Interviewer: The target is a phage integrase SAM-like domain-containing protein from Bacillales.

Target sequence: MKMTHLWKLYEADKRILGFSPHTLKAYSLQFKVLVREIGNLNISEVTLDLLKEYLARQSERLKPNSMGHRIRFIRSLFRFAFEERHIANNPTTKLKEPKVAAPRLCMVKALSSGKCILQLNARSG

Starting minibinder: SPSLDQEELYRLFSRAMDEQSEASWDEFYRVYRELRAASGSQSNNEEAEDRFFELMMEAYDTGSAEAWARVEAFIAS

Computed backbone of the complex, before any changes:
């Protein structure tokens, strides 16, 4: 089964589960980038190392939140493939999400300035 | 101001990406349609919103000034 065939099955399943069309659009764009970068492989050819190499390249251009969304999508896609018995082993079981930064809200006690709530996505100039 | 519109679009898109709910996507698209109407854009259809979504995803993903400029140019087109 090719990656593009897996996507058609995945999309239909999530549509039945009542996922928003916009959520499925977001997933389709992430899938398009994945296939563009690794090729339309047989799903059995996709390894953890291949996915890590893909994600390392994406991390050069993506914000951490976007990296988290890509990892969650990839895990959901291959979990579906495993649960539906399209693959014998799920290559994503050890794929880790980015660590959430320790909450700096308690740092009100540690900050001298008193400004404790910052958007962590402050723009670089 | 462009920076206020970018911040609002970013916050709403980020919320929708996190929540994955119809309500959060509806709020995002309501704001987009208001901005597009205010700029005098003549057409908005399913294809236009699909292209907007792609541009918005790139701006959200990268945060680059070039990606945001494409979003703003599309809204005004």
């Amino acid at each position: 089964m090719k990656m593009t065939h897996l996507w058609k099955l995945y999309e239909a399943d999530k549509r039945i589960l009542g996922f928003s069309p916009h959520t499925l659009k977001a997933y389709s764009l992430q899938f398009k980038v994945l296939v563009r970068e690794i090729g339309n492989l047989n799903i059995s050819e996709v390894t953890l190392d291949l996915l890590k190499e893909y994600l390392a390249r994406q991390s050069e251009r993506l914000k951490p939140n976007s990296m988290g969304h890509r990892i969650r999508f990839i895990r959901s896609l291959f979990r579906f493939a495993f649960e539906e018995r399209h693959i014998a082993n799920n290559p994503t079981t050890k794929l880790k999400e980015p660590k959430v930064a320790a909450p700096r809200l308690c740092m009100v006690k540690a900050l001298s300035s008193g400004k404790c709530i910052l958007q962590l996505n402050a723009r670089s100039g | 101001s462009p920076s206020l519109d970018q911040e609002e679009l970013y916050r709403l898109f980020s919320r929708a990406m996190d929540e994955q709910s119809e309500a959060s996507w509806d709020e995002f698209y309501r704001v987009y349609r208001e901005l597009r109407a205010a700029s005098g854009s003549q057409s908005n259809n399913e294809e236009a919103e699909d292209r907007f979504f792609e541009l918005m995803m790139e701006a959200y993903d990268t945060g680059s000034a070039e990606a945001w400029a494409r979003v703003e140019a599309f809204i005004a087109s």

Designer: All structures and binding outcomes here are computed predictions, not measurements.

Interviewer: Binder Asp61 touches target Leu62, hydrogen-bonds to Ser66 and the Lys63 backbone, and forms a salt bridge with Arg70. How does D61H change affinity?

Designer: It probably lowers it sharply. Histidine keeps both hydrogen bonds and meets target His69, but loses Leu62 and Arg70, and the binder shifts. The missing negative charge is a likely cause.

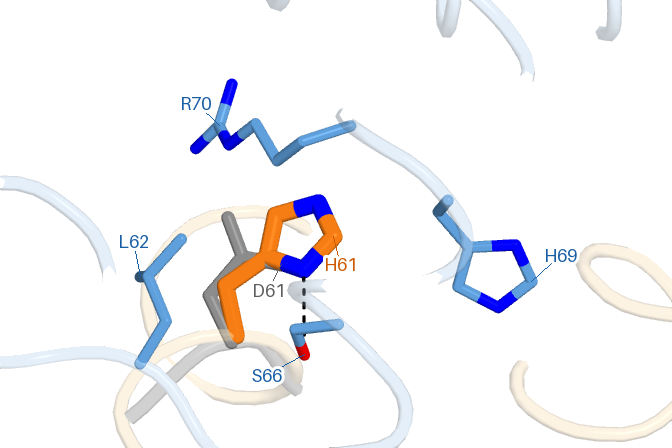
D61H beside target Leu62, Ser66, His69 and Arg70, with the old side chain gray, the new one orange and target residues blue. Throughout, dashed lines are the polar contacts of just the one model drawn; the text counts only contacts that most of the models share.

Interviewer: Binder Glu22 rests against target Ser20. True or false: the E22H mutant binds less tightly than the starting design.

Designer: False; it is predicted to bind far more tightly, and becomes the working design. The pose shifts, and histidine keeps Ser20 while adding a hydrogen bond to the target's Gly18 backbone, which may anchor it to that loop.

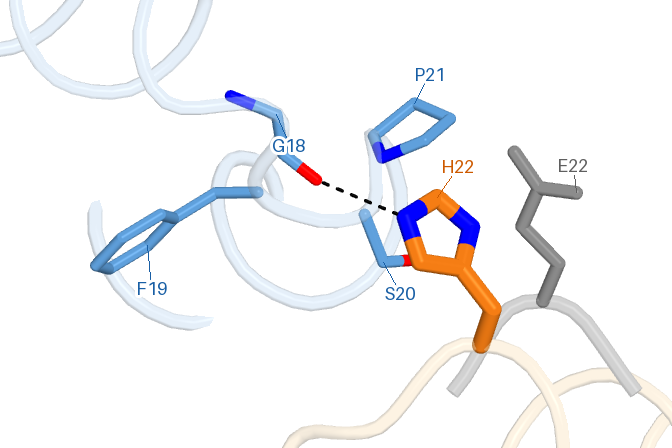
E22H with target Gly18, Phe19, Ser20 and Pro21.

Interviewer: Binder Pro2 has no lasting target contact. Is P2K better, worse or the same for binding?

Designer: About the same, as modelled, so proline stays. Lysine finds no steady partner either, which probably explains it.

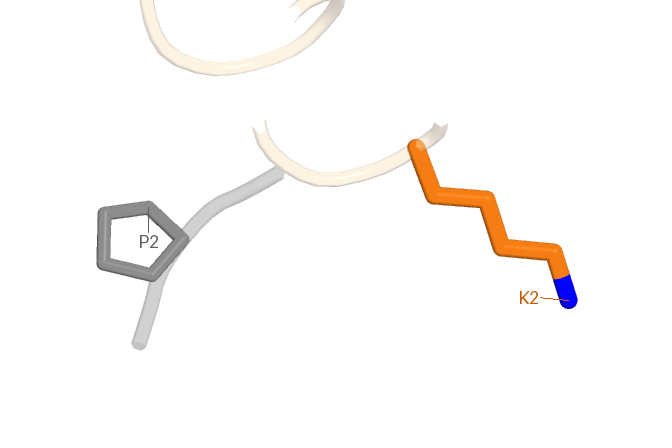
P2K, with the old binder overlaid on the new pose and no target residue nearby.

Interviewer: Binder Gln20 hydrogen-bonds to target Thr23, Met57 lies against Ala26 and Leu29, and Asp61 pairs with Arg70. What do Q20M, M57A and D61N together do to affinity?

Designer: They probably reduce it greatly. Met20 reaches target Thr23 and Tyr27, but Ala57 and Asn61 only graze the target. Lost nonpolar bulk and lost charge could both matter, though neither is isolated here.

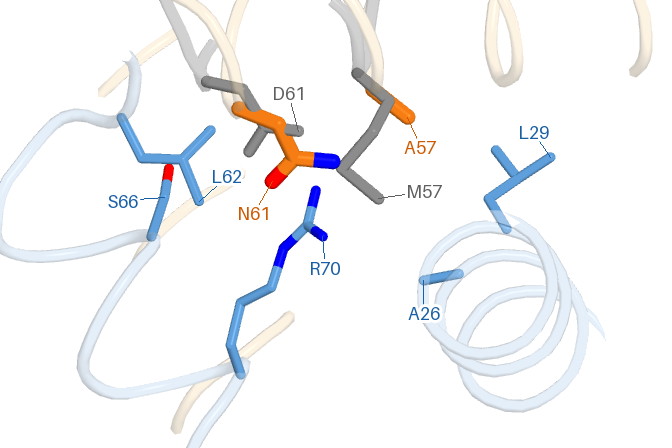
D61N and M57A with target Ala26, Leu29, Leu62, Ser66 and Arg70.

Interviewer: Binder Tyr60 leans on target His69 and hydrogen-bonds to it. True or false: Y60W weakens binding.

Designer: False; predicted binding improves, and the swap is kept. Tryptophan gives up that hydrogen bond but covers target His69 and Ser66, bonding to Ser66 through its own backbone. Elsewhere, binder Tyr10 gains contact with target Lys63, and Gln20 moves its hydrogen bond to target Tyr27. The broader ring may seat the binder better.

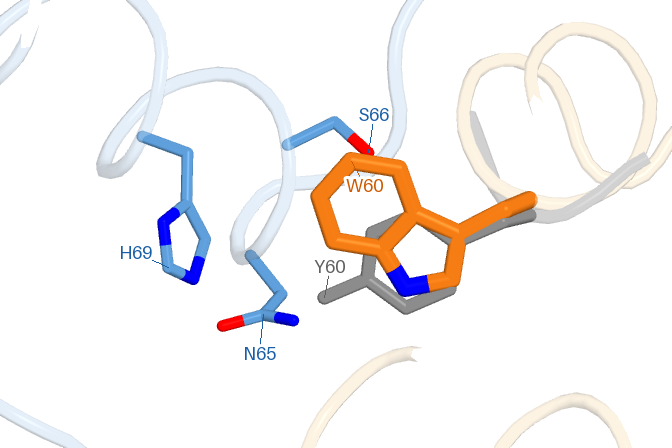
Y60W with target Asn65, Ser66 and His69.

Interviewer: Binder Tyr29 touches target His22, Phe53 spans target His22, Lys25, Ala26 and Leu29, and Glu54 pairs with Lys25. Is a mutant with Y29L, F53Y and E54K better, worse or the same?

Designer: Worse, by prediction. The new leucine still meets target His22, and Tyr53 hydrogen-bonds to it but leaves Ala26 and Leu29. Lys54 loses the salt bridge. Poorer packing or repulsion from target Lys25 could be responsible.

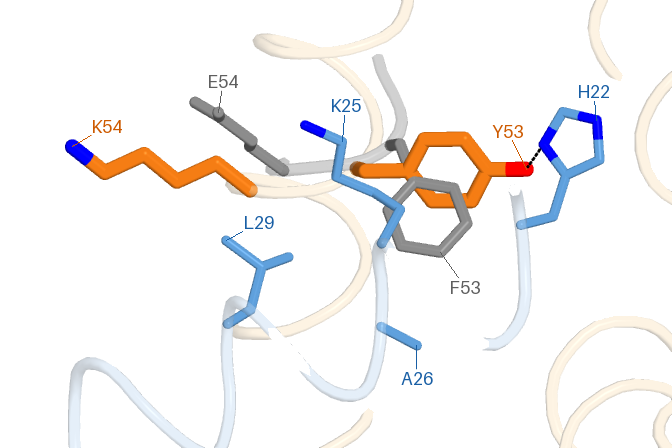
F53Y and E54K with target His22, Lys25, Ala26 and Leu29.

Interviewer: Binder Trp25 sits against target His22 and Thr23, hydrogen-bonding to the latter. How does W25V affect affinity?

Designer: It probably drops steeply, and no reliable bound arrangement emerges. Valine seems too small to replace the ring, and its side chain cannot hydrogen-bond.

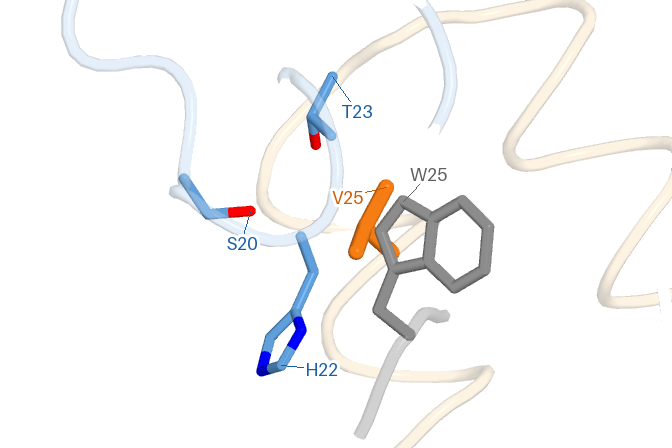
W25V with target Ser20, His22 and Thr23.

Interviewer: Take that same Trp25, along with binder Trp60, on target Ser66 and His69, and Gly63, which skims target Lys63. True or false: combining W25Y, W60M and G63W loosens binding.

Designer: True, and the predicted loss is large. Tyr25 keeps the Thr23 hydrogen bond and Trp63 reaches target Lys63 and Arg104, but Met60 loses Ser66, and binder Met57 comes away from target Leu29 and Gln30. The new contacts apparently cannot repay the lost packing.

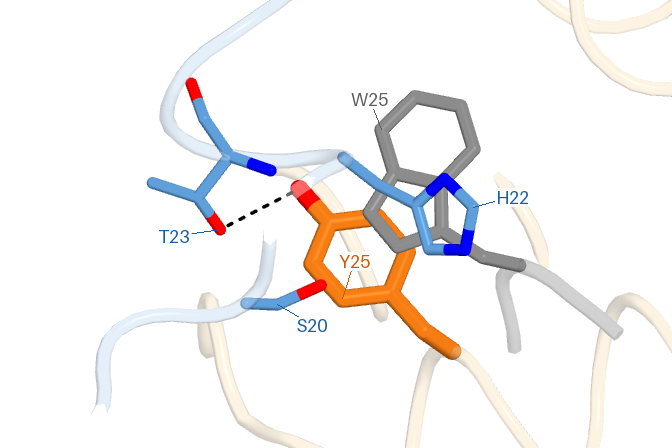
W25Y with target Ser20, His22 and Thr23.

Interviewer: Binder Gln20 contacts target Thr23 and Tyr27, Tyr29 meets target His22, and Glu54 pairs with Lys25. Do Q20K, Y29L and E54R make binding better, worse or the same?

Designer: Much worse in the prediction, with no trustworthy pose to read contacts from. Adding positive charge against a target face rich in lysine and arginine is a plausible cause.

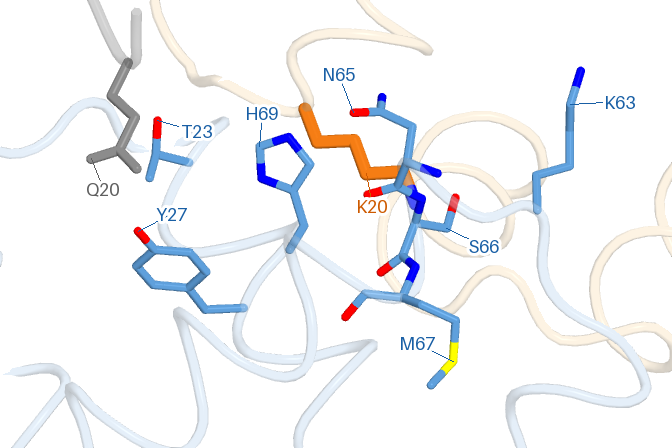
Q20K overlaid on the earlier design's pose, with target residues including Thr23, Tyr27 and His69.

Interviewer: Met17, in the binder's first helix, nestles against target Ala26 and His69. How does M17S change affinity?

Designer: It probably falls a long way. Serine scarcely reaches His69, the pose shifts, and binder Trp60 loses target Ser66. A short polar group likely leaves empty the space methionine fills.

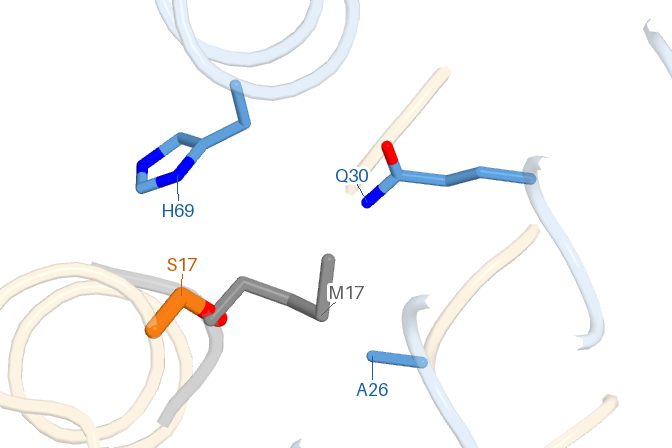
M17S with target Ala26, Gln30 and His69.

Interviewer: Binder Tyr10 lies against target Lys63. True or false: Y10W binds less tightly than the working design.

Designer: True, as computed. Tryptophan holds no steady target contact, and binder Glu54 loses its packing against target Lys25. The bulkier ring may not fit where tyrosine does.

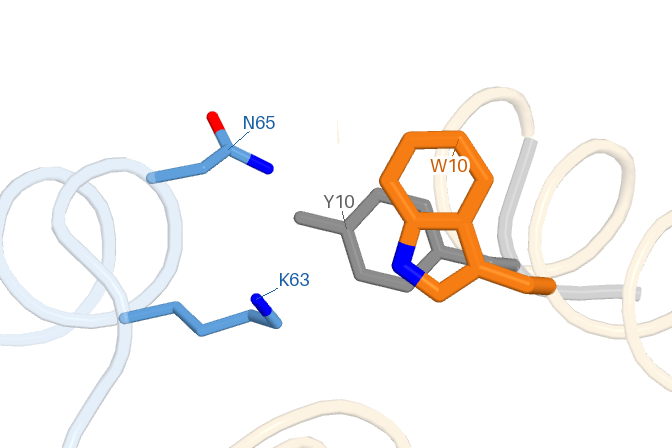
Y10W with target Lys63 and Asn65.

Interviewer: Binder Arg11 has no stable partner on the target. Is R11H better, worse or the same?

Designer: Predicted binding is about the same, so arginine stays. The pose moves, but histidine only brushes target Leu118, presumably too lightly to matter.

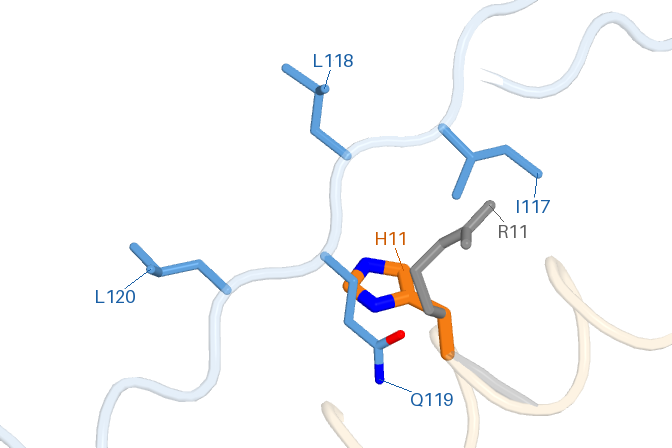
R11H near target Ile117, Leu118, Gln119 and Leu120, with the old binder overlaid on the new pose.

Interviewer: Binder Met17 touches target Ala26 and His69, while Glu54 and Asp61 pair with target Lys25 and Arg70. What happens to affinity with M17N, E54G and D61S?

Designer: It is expected to fall heavily. Asn17 and Gly54 hardly meet the target, and Ser61 keeps only the backbone bond to Lys63. The earlier single swaps make positions 17 and 61 likely contributors, but their shares are unknown.

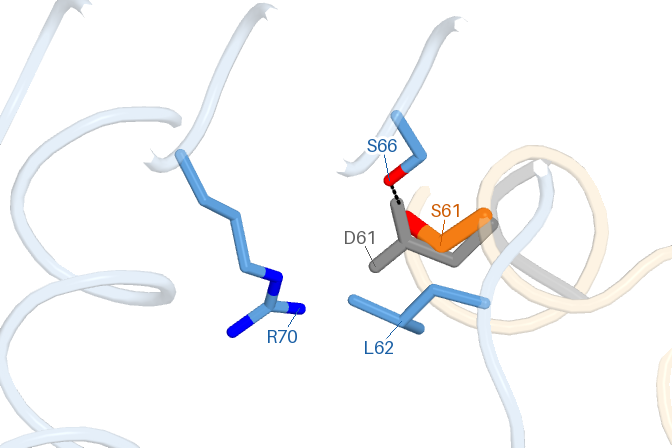
D61S with target Leu62, Ser66 and Arg70, the old binder overlaid on the new pose.

Interviewer: Staying with binder Met17, on target Ala26 and His69, true or false: M17F weakens binding.

Designer: True, by a wide predicted margin. Phenylalanine keeps both partners and adds target Tyr27, so the contacts don't explain it. Perhaps a rigid ring fits less comfortably than flexible methionine.

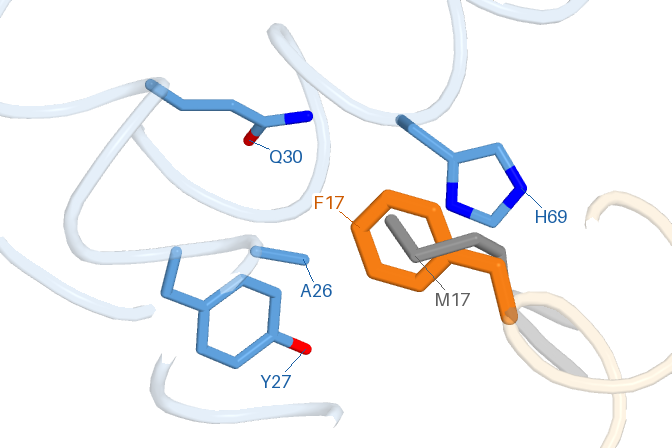
M17F with target Ala26, Tyr27, Gln30 and His69.

Interviewer: Binder Leu4 has no steady contact, Gln20 touches target Thr23 and hydrogen-bonds to Tyr27, and Tyr29 rests on target His22. Is a mutant with L4E, Q20E and Y29F better, worse or the same?

Designer: Better, by prediction, and all three swaps join the working design. The contacts are unchanged and offer no explanation. Extra negative charge may suit this positive surface, but no single swap can take the credit.

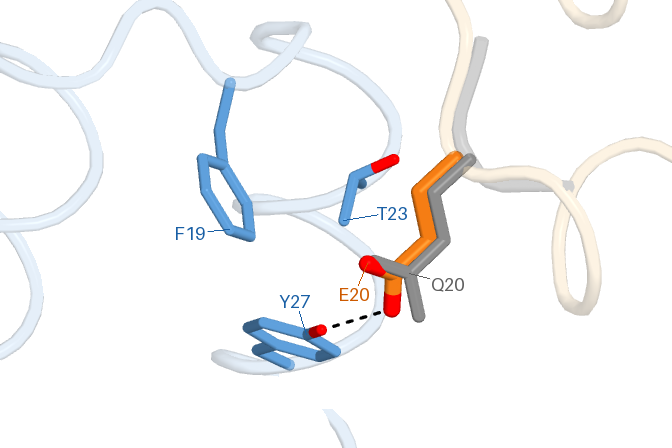
Q20E with target Phe19, Thr23 and Tyr27.

Interviewer: Glu20, in a binder loop, now holds target Thr23 and Tyr27. How does E20D change affinity?

Designer: It probably lowers it. Aspartate hydrogen-bonds to target Thr23 and the Ser20 backbone instead of Tyr27, and binder His22 loses its contact with Ser20. Since the charge is the same, reach seems to matter.

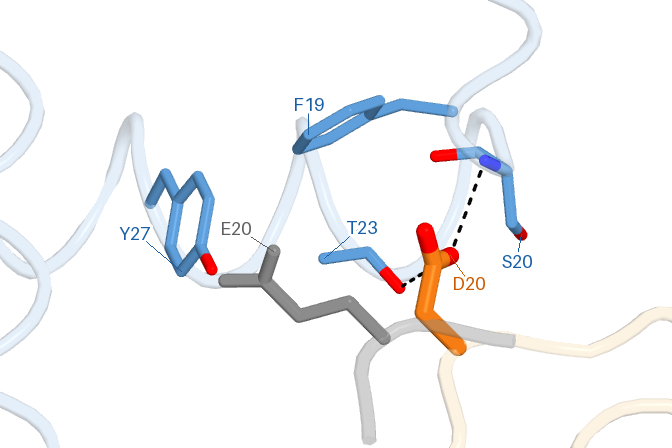
E20D with target Phe19, Ser20, Thr23 and Tyr27.

Interviewer: Binder Glu54 lies against target Lys25 and Leu29, forming a salt bridge with the lysine. True or false: E54I binds less tightly.

Designer: False; modelled binding is roughly equal, and glutamate stays. Isoleucine keeps only the Leu29 contact, so either the bridge contributes little or nonpolar packing makes up for it.

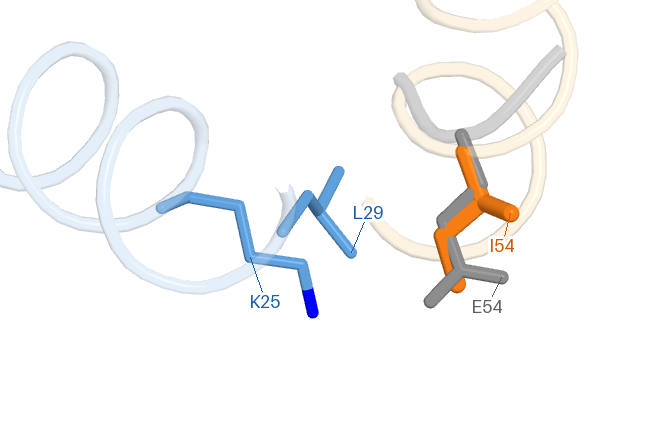
E54I with target Lys25 and Leu29.

Interviewer: Binder Phe53 lies along the target helix from His22 to Leu29, and Glu54 and Asp61 pair with target Lys25 and Arg70. Are F53M, E54R and D61Q together better, worse or the same?

Designer: Far worse, as predicted, and the binder finds no convincing placement. Removing a ring and two acids while adding a positive charge may undermine both packing and attraction.

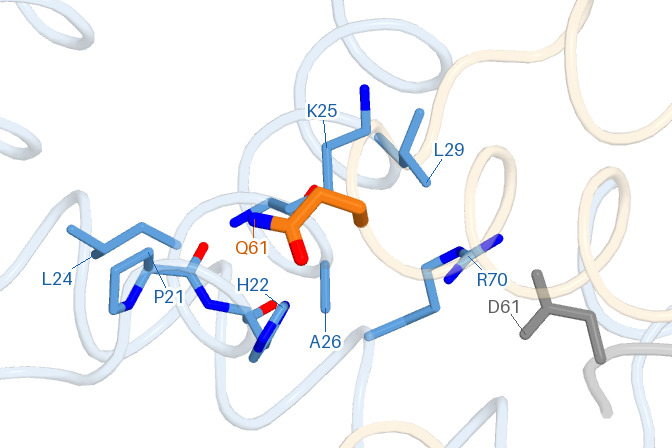
D61Q overlaid on the earlier design's pose, with target residues including Lys25, Leu29 and Arg70.

Interviewer: Binder Asp50 makes only glancing contact with target Lys25. How does D50R change affinity?

Designer: It probably lowers it severely, leaving the bound arrangement uncertain. A long, positive arginine may repel or crowd Lys25, even from the edge of the interface.

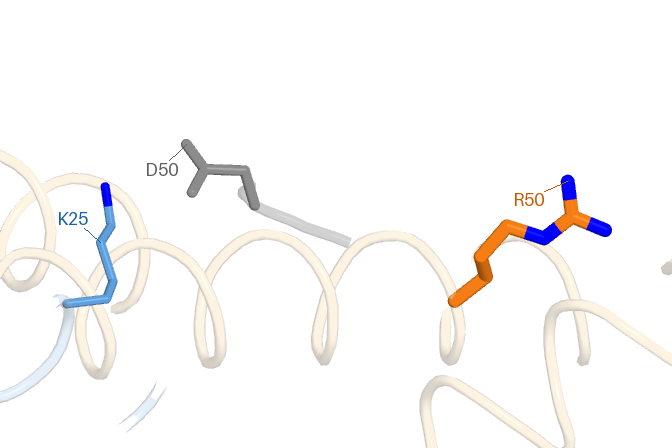
D50R overlaid on the earlier design's pose, beside target Lys25.

Interviewer: Which design comes out best overall?

Designer: The one carrying L4E, Q20E, E22H, Y29F and Y60W. It is predicted to bind far better than the start, with a confidently modelled interface.

Final sequence: SPSEDQEELYRLFSRAMDEESHASWDEFFRVYRELRAASGSQSNNEEAEDRFFELMMEAWDTGSAEAWARVEAFIAS

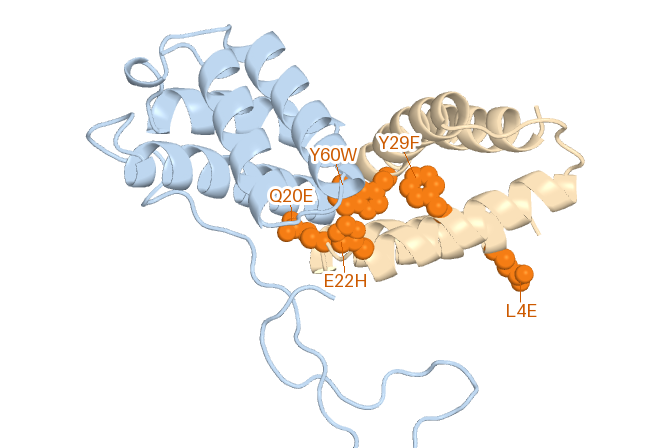
The final complex, with the target pale blue, the binder pale orange and side chains that differ from the start as orange spheres.

Interviewer: What does this target want from a binder?

Designer: The predictions favor nonpolar packing bordered by acids. At the center, they prefer flexible Met17 against target Ala26 and His69, Trp25 on target His22 and Thr23, and Trp60 over target Ser66 and His69. Binder Phe53 and Met57 cover target Ala26 and Leu29, and Phe29 meets target His22, though the evidence for those three comes only from combined swaps.

Around that center, they favor Asp61 for target Arg70, binder His22 for the target's Gly18 backbone, and a side chain at binder position 20 long enough to hydrogen-bond to target Tyr27. Binder positions 2 and 11 tolerate the swaps tried, and 54 accepts isoleucine.

They disfavor shrinking binder Trp25, putting serine or phenylalanine at 17, enlarging Tyr10, giving up the acid at 61, and placing positive charge near target Lys25.